Q: The target is hydroxyacylglutathione hydrolase from Bdelloidea: MRIRHFLAFEDNYMYLISDEKTLECALVDPAEPDKLVEVIRTEGLKLTTVLTTHHHGDHAGGNNRLLRLMGAANGRIKVTGADPSLQGLNYRVKDNEKIKIGDIEVTCLLTPCHTAGHVCYLVTDGHEQAVFTGDTLFSAGCGLFFEGTAAQMQSSLKKLAQLDPKTLVYCGHEYTKENMVFAVIVEPDNPDVRAKEASLTSVNIPSTIGDELKFNPFMRTDQPNVQKFVGTHDPVECMAKLREERNKY

The starting minibinder is: MRLERVREEEIVKLLVEVVGGDVLEVKMRAFPNRLDVWAEVEGGSLTEREAFRLFKLIRRFLRRNYGLEVERIRVAYENGRNYIRVEV

Predicted starting complex, target first:
Amino acid sequence: MRIRHFLAFEDNYMYLISDEKTLECALVDPAEPDKLVEVIRTEGLKLTTVLTTHHHGDHAGGNNRLLRLMGAANGRIKVTGADPSLQGLNYRVKDNEKIKIGDIEVTCLLTPCHTAGHVCYLVTDGHEQAVFTGDTLFSAGCGLFFEGTAAQMQSSLKKLAQLDPKTLVYCGHEYTKENMVFAVIVEPDNPDVRAKEASLTSVNIPSTIGDELKFNPFMRTDQPNVQKFVGTHDPVECMAKLREERNKY
Amino acid sequence: MRLERVREEEIVKLLVEVVGGDVLEVKMRAFPNRLDVWAEVEGGSLTEREAFRLFKLIRRFLRRNYGLEVERIRVAYENGRNYIRVEV
Repeated sequence: MRIRHFLAFEDNYMYLISDEKTLECALVDPAEPDKLVEVIRTEGLKLTTVLTTHHHGDHAGGNNRLLRLMGAANGRIKVTGADPSLQGLNYRVKDNEKIKIGDIEVTCLLTPCHTAGHVCYLVTDGHEQAVFTGDTLFSAGCGLFFEGTAAQMQSSLKKLAQLDPKTLVYCGHEYTKENMVFAVIVEPDNPDVRAKEASLTSVNIPSTIGDELKFNPFMRTDQPNVQKFVGTHDPVECMAKLREERNKY
Repeated sequence: MRLERVREEEIVKLLVEVVGGDVLEVKMRAFPNRLDVWAEVEGGSLTEREAFRLFKLIRRFLRRNYGLEVERIRVAYENGRNYIRVEV
């Protein structure tokens, strides 16, 4: 499989996932769809699926325009998500539901907190695995708790932490530099945090689940150094306090 | 501890600096140590970058104009509005 990122607005990531054998493809959160449609047409790809992580306008807000730009093909395009209010939704997914993009398998992972109906999409093609995390997991961070609780974010991130450590992480926004400022404050002596800090560029996707477990403070709520920073040994209370502290940086 | 002196129009100016003309409605409730703000914005929820920019503006505004340091600041989205809670 082939995965490409495209920028939208100031810092959003849209993604194009293609099966190189079948030329079938999917888009993830195509909020500014025009350039994606141009690529799909120029390369002769067949768009079968739109994977929508959540209802926020900078993610789902391009779905109707995408369907219009695709014309007569929009009747055959599956628009997935878990929130019934999603723009263009015609395929409401359940937790652990599997769907296909050509020979690529998609496993839907419900991850409520940033929004109540947030979905992460795990894609598998042979030994290659990637997860599209929207605004639940960022590199070195996590999303604001707009529609959920610290307990929900702790549970949602723990679900992602159980994935194969080599799983590539493609998140919804380029926030890595800002997130790493906080990660260094939380664990200044963590060599993996310092190595990540030193490696930053203008584009910091993909990471891996294994790497996020080494430097992302929100994936490390059970680690003594992170717990010491916020003054609790309870991982859920640690998540709540980390969110509060992050909001001040 | 004088958050009750903060005027709604002052908070509206900060929101307009972040999201411009997309501010549709703002309501505010002020207590001595807490400020509750409900903001309806065209397009719905603030992005994370917009929320953090607003957090910084609120912290700076309160420090400079009221001599107050923010202890906690949170955002949620409910009933079509962004809810910002500021505690000093």

A: All structures and binding effects here are computed, not measured.

Q: Binder R59 lies against target K248 and hydrogen-bonds to its backbone, while binder V70 grazes it. True or false: R59->W/V70->L weakens predicted binding.

A: True, greatly. The pose changes, and neither new residue keeps a steady contact. Tryptophan probably cannot replace arginine's flexible reach to the backbone, though V70->L may contribute. The starting design remains the reference.

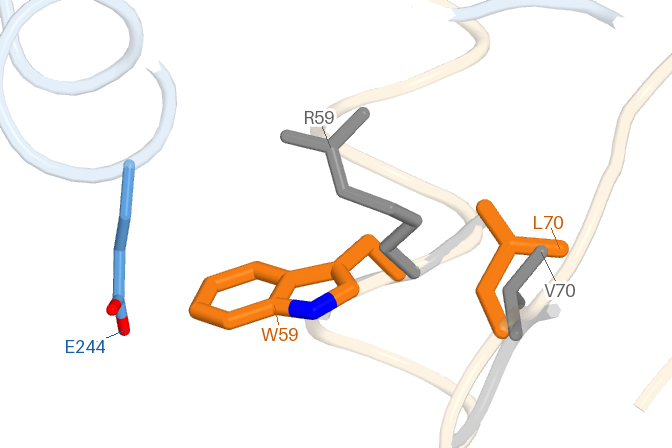
R59->W/V70->L near target E244, with old side chains gray, new ones orange and target residues blue. These views use one predicted model apiece and draw its polar contacts as dashes; the text counts only contacts that most of the models share.

Q: Binder R72 rests on target E244. Does R72->M improve predicted affinity?

A: No, it is poorer. The binder repositions, with M72 against target E147. A positive charge may suit this acidic neighborhood better.

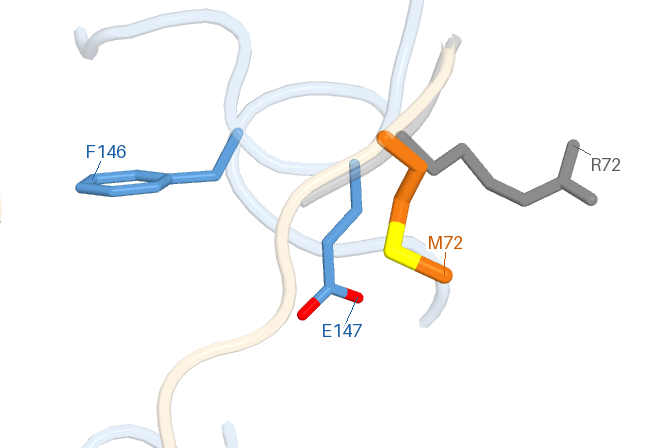
R72->M with target F146 and E147.

Q: Binder K56 brushes target Y249, and binder E71 makes a backbone hydrogen bond to target K248. How would binding shift with K56->V/E71->Q?

A: It would likely weaken. The pose moves and both contacts lapse. Glutamine has the same backbone, so the lost bond may reflect that movement.

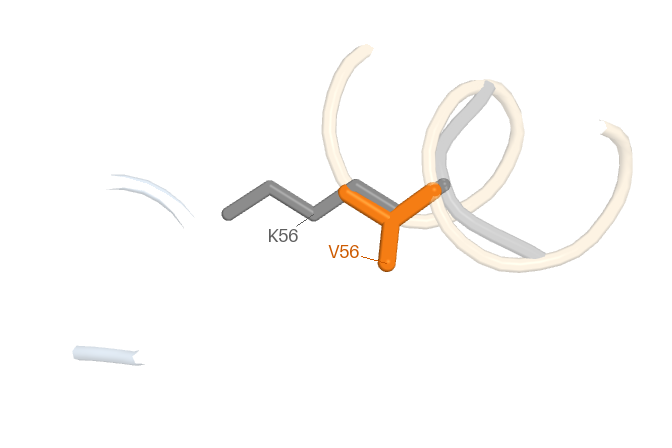
K56->V, with no target residue close enough to show.

Q: Binder A76 skims target F145 and F146, and binder Y77 lies on F146, bonding backbone to backbone. What's the likely effect of A76->P/Y77->F?

A: Likely a loss. P76 loses contact, F77 moves to target E147, binder N82 takes over at F146, and binder S45 releases target H56. Proline may distort the strand, though neither mutation is isolated.

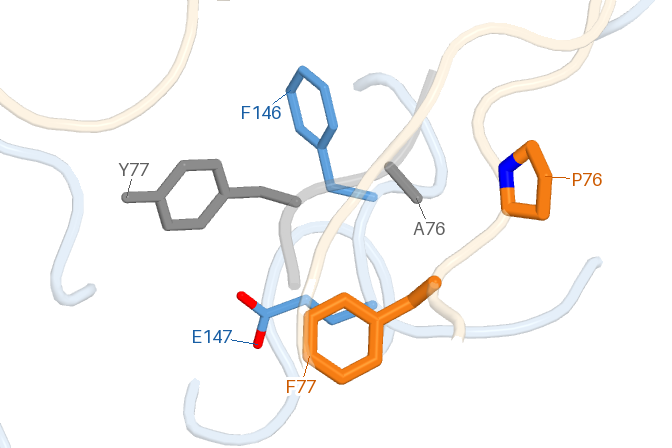
A76->P/Y77->F with target F146 and E147.

Q: True or false: E71->K, at the binder residue whose backbone bonds to target K248, weakens predicted binding.

A: True. The bond disappears and K71 only grazes K248, perhaps because the lysines repel.

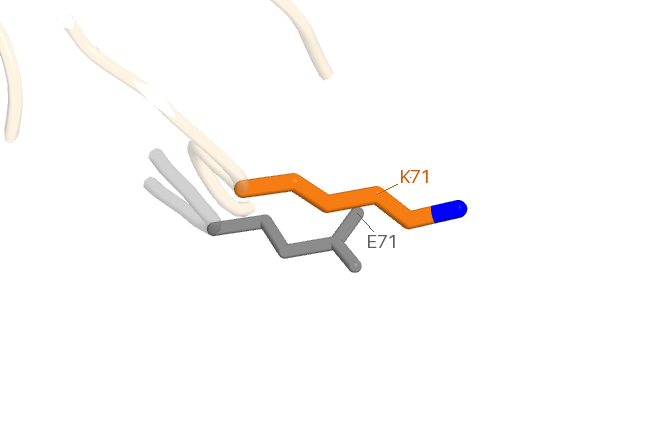
E71->K, with no target residue within drawing range.

Q: Binder S45 hydrogen-bonds to target H56. Binder E48 sits against target L144 and Y175, bonding to L144's backbone. Does S45->E/E48->K improve predicted affinity?

A: No, it is far poorer. No reliable pose emerges, so the new contacts are unknown. Enlarging 45 or reversing the charge at 48 could each be responsible.

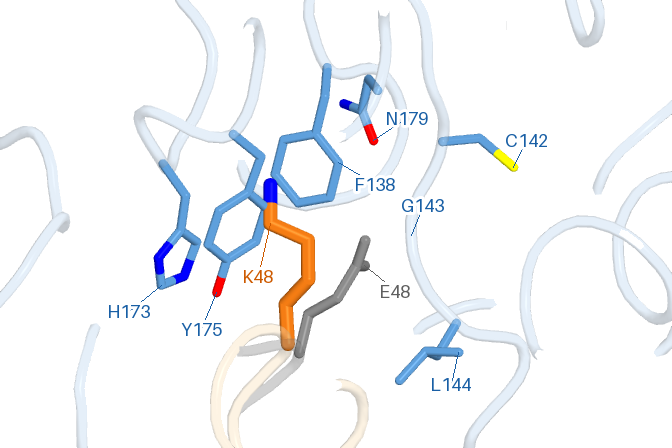
E48->K overlaid on the earlier pose, near target F138, L144, H173 and Y175.

Q: Binder F55, in helix 2, leans on target N247. How would binding shift with F55->L?

A: It would probably strengthen greatly, making this the new reference. L55 still meets N247. Binder T47 and A51 gain target D58 and F146 respectively, while binder R49 loses its salt bridge to target E10 and binder F52 leaves N247. The smaller side chain may let the helix settle closer.

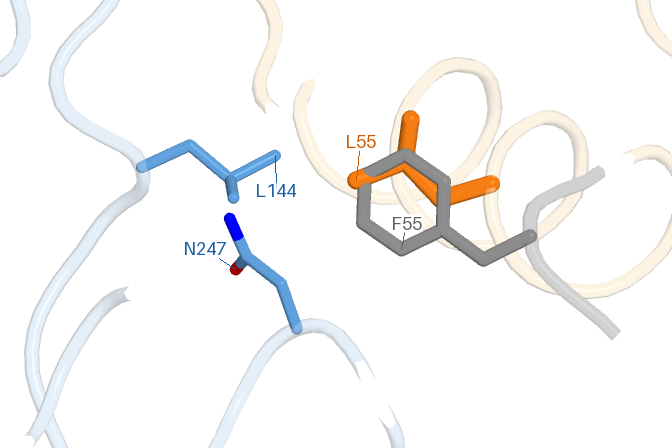
F55->L with target L144 and N247.

Q: Binder E48 now nestles among target H114, F138, G143, L144 and Y175, near the like-charged D135. Binder A76 still skims target F145 and F146. What's the likely effect of E48->D/A76->R?

A: Likely a large loss. D48 bonds to target H114 and touches Y175, but loses the L144 backbone bond and most packing. R76 bonds to target G148's backbone, and binder R59 loses a backbone bond with target N247. The shorter acid may fall short, or the arginine may displace the binder.

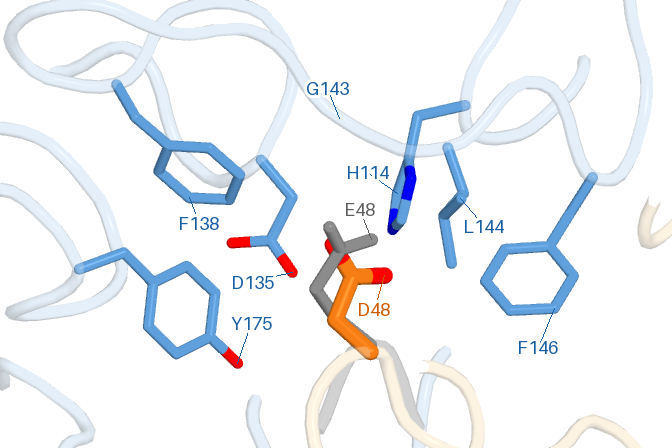
E48->D with target H114, D135, F138, L144 and Y175.

Q: Binder R72 touches target E244, and binder V75 covers target L144 and F146. True or false: R72->N/V75->F weakens predicted binding.

A: True, considerably. Both keep their partners, and binder R74 gains a salt bridge to E244, but binder I73 and Y77 lose packing against target N247 and F146. The bulky ring may prop the strand away, though R72->N could also matter.

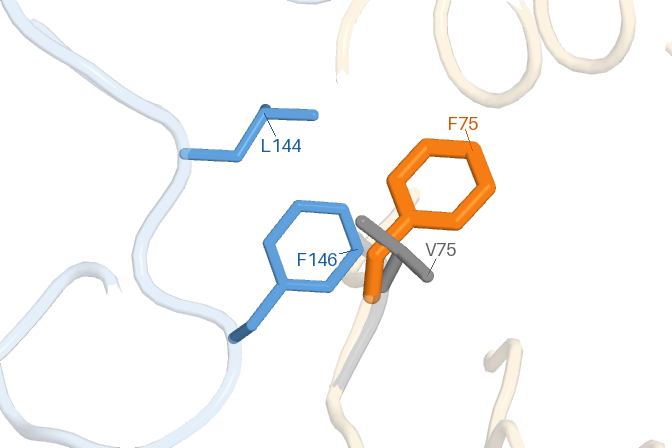
V75->F with target L144 and F146.

Q: Binder F52 contacts target L144 and R246, while binder R63 has no lasting contact. Does F52->Q/R63->K improve predicted affinity?

A: Yes, and it becomes the reference. Q52 keeps only L144, and K63 makes no steady contact. The contacts don't explain the gain, and neither mutation can be credited alone.

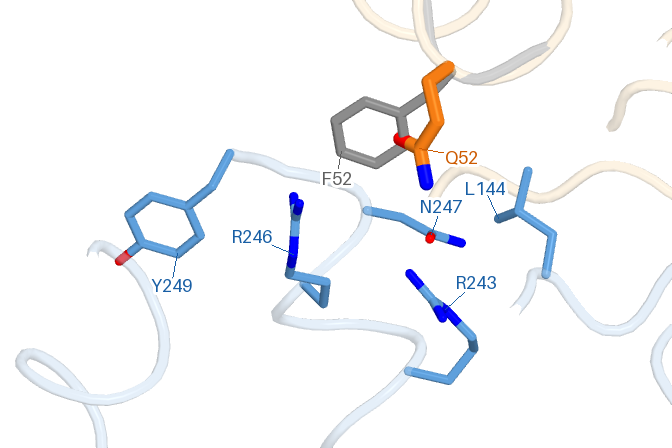
F52->Q with target L144, R243, R246, N247 and Y249.

Q: Binder L46 brushes target H56 and F146, and binder E48 fills its pocket beside target L144. How would binding shift with L46->K/E48->S?

A: It would likely weaken sharply. K46 brushes the same residues. S48 bonds to target D135 but gives up the packing and the L144 bond, and binder R59 and I73 lose contacts with target N247. Serine is probably too small here, though lysine may share the blame.

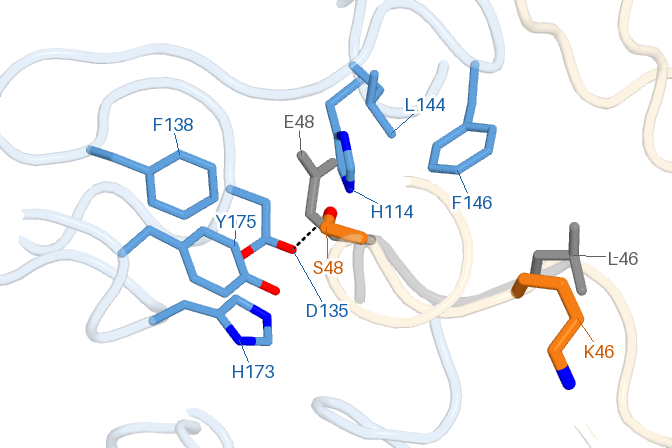
L46->K/E48->S with target H114, D135, F138, L144, F146 and Y175.

Q: Binder R74 now only grazes target N247. What's the likely effect of R74->T?

A: Likely no real change, so the reference stays. T74 also grazes N247, and binder R72 gains a salt bridge to target E244. Position 74 seems peripheral.

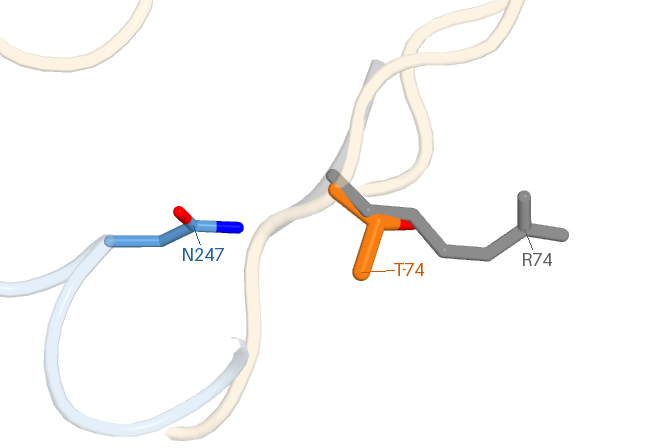
R74->T with target N247.

Q: Binder S45 bonds to target H56. Binder R49 forms salt bridges with target D11 and E178, and lies on target Y175, bonding to it through its own backbone. True or false: S45->D/R49->M weakens predicted binding.

A: True, by a lot. D45 keeps the H56 bond and touches target H55, but nears the like-charged target E147. M49 merely rests on target E10, and binder Y77 loses its packing. Lost salt bridges and added repulsion probably outweigh new contacts from binder L46 and R72.

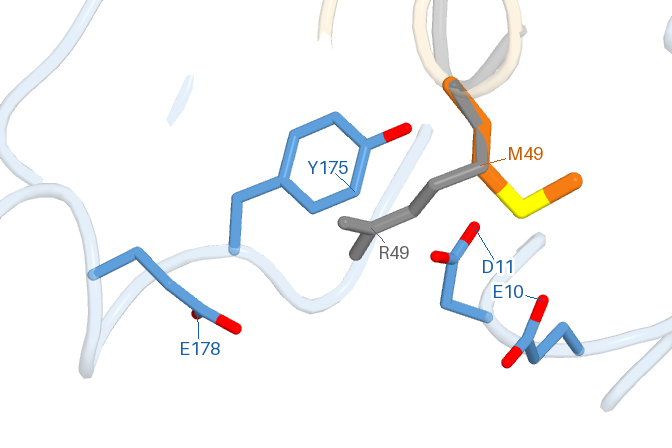
R49->M with target E10, D11, Y175 and E178.

Q: Binder E48 holds target L144's backbone, and binder A51 lies against target F146. Does E48->D/A51->G improve predicted affinity?

A: Yes, and this becomes the reference. D48 keeps the L144 bond, fits against target H114, F138 and L144, and hydrogen-bonds to target Y175, though D135 remains close. G51 only skims L144 and F146, while binder L46 settles onto F146. Since E48->D fared badly with A76->R in an earlier background, context seems decisive: removing alanine's methyl may let the shorter acid reach in.

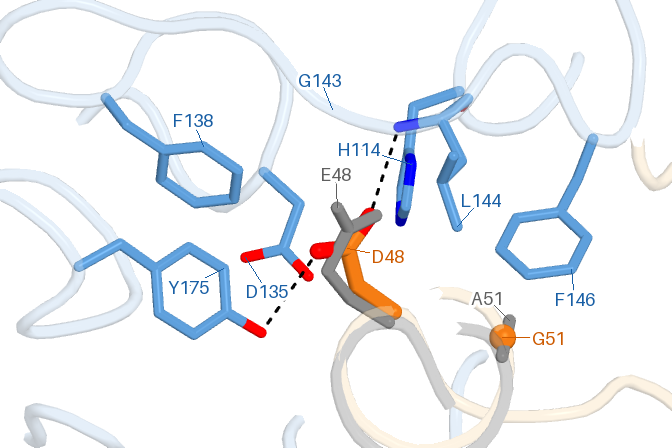
E48->D/A51->G with target H114, D135, F138, L144, F146 and Y175.

Q: Binder R49 still bridges target D11 and E178. Binder Y77 lies on target F146 and E147, backbone-bonded to F146. How would binding shift with R49->M/Y77->W?

A: It would likely weaken. M49 touches target E10 and keeps the backbone bond to target Y175, but has no salt bridges. W77 keeps its backbone bond and E147 contact but loses F146 packing, and binder R59 loses its bond to target N247. Both R49->M variants suffer, suggesting the charge matters, though neither isolates it.

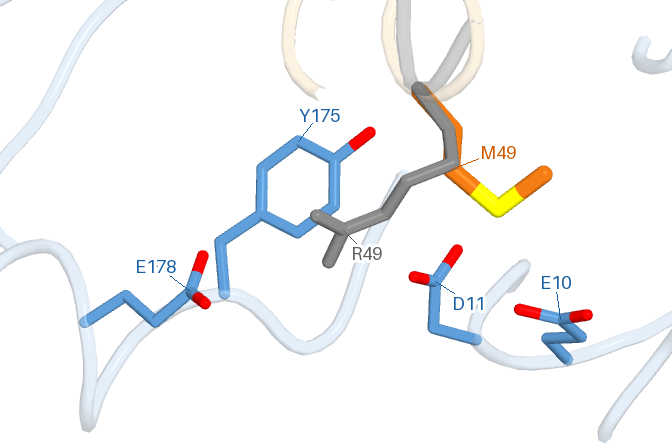
R49->M near target E10, D11, Y175 and E178.

Q: Binder L46 sits against target F146. What's the likely effect of L46->D?

A: Likely a large loss, with no dependable pose. A charged carboxylate is probably a poor replacement for leucine against an aromatic ring.

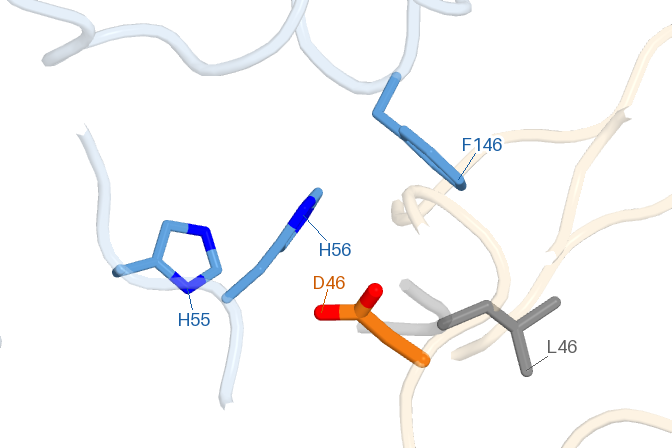
L46->D overlaid on the earlier pose, near target H55, H56 and F146.

Q: Which design is best overall?

A: The one carrying E48->D/A51->G/F52->Q/F55->L/R63->K, confidently modelled and predicted to bind far better than the start: MRLERVREEEIVKLLVEVVGGDVLEVKMRAFPNRLDVWAEVEGGSLTDREGQRLLKLIRRFLKRNYGLEVERIRVAYENGRNYIRVEV

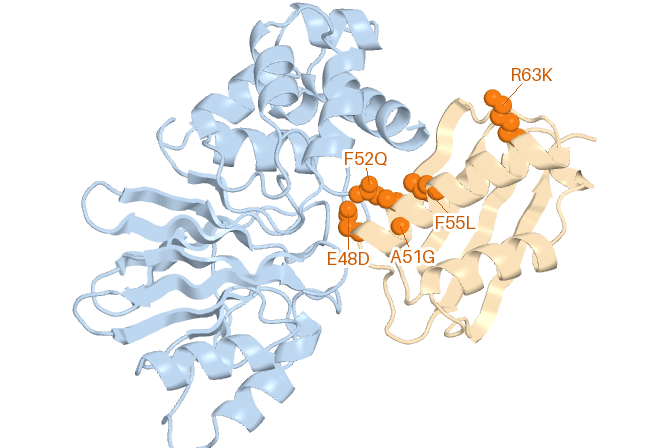
The final complex, with the target pale blue, the binder pale orange and changed side chains as orange spheres.

Q: What does this target want from a binder?

A: The predictions favor hydrophobic cover for target L144 and F146, supplied by binder L46, V75 and Y77. They favor an acid at binder 48 that reaches L144's backbone, with aspartate working alongside G51. Binder R49 suits target D11 and E178, and the small, polar S45 suits target H56. Around target E244, N247 and K248, they favor binder L55, R59 and R72, plus backbone bonds from E71 and I73.

The clearest single gain is leucine replacing phenylalanine at binder 55, while 74 tolerates threonine. The predictions argue against aspartate at 46, lysine at 71 and methionine at 72. Less certainly, since these came in pairs, they disfavor an acid at 45, serine or lysine at 48, losing arginine at 49 or 59, and bulk or proline at 75 and 76.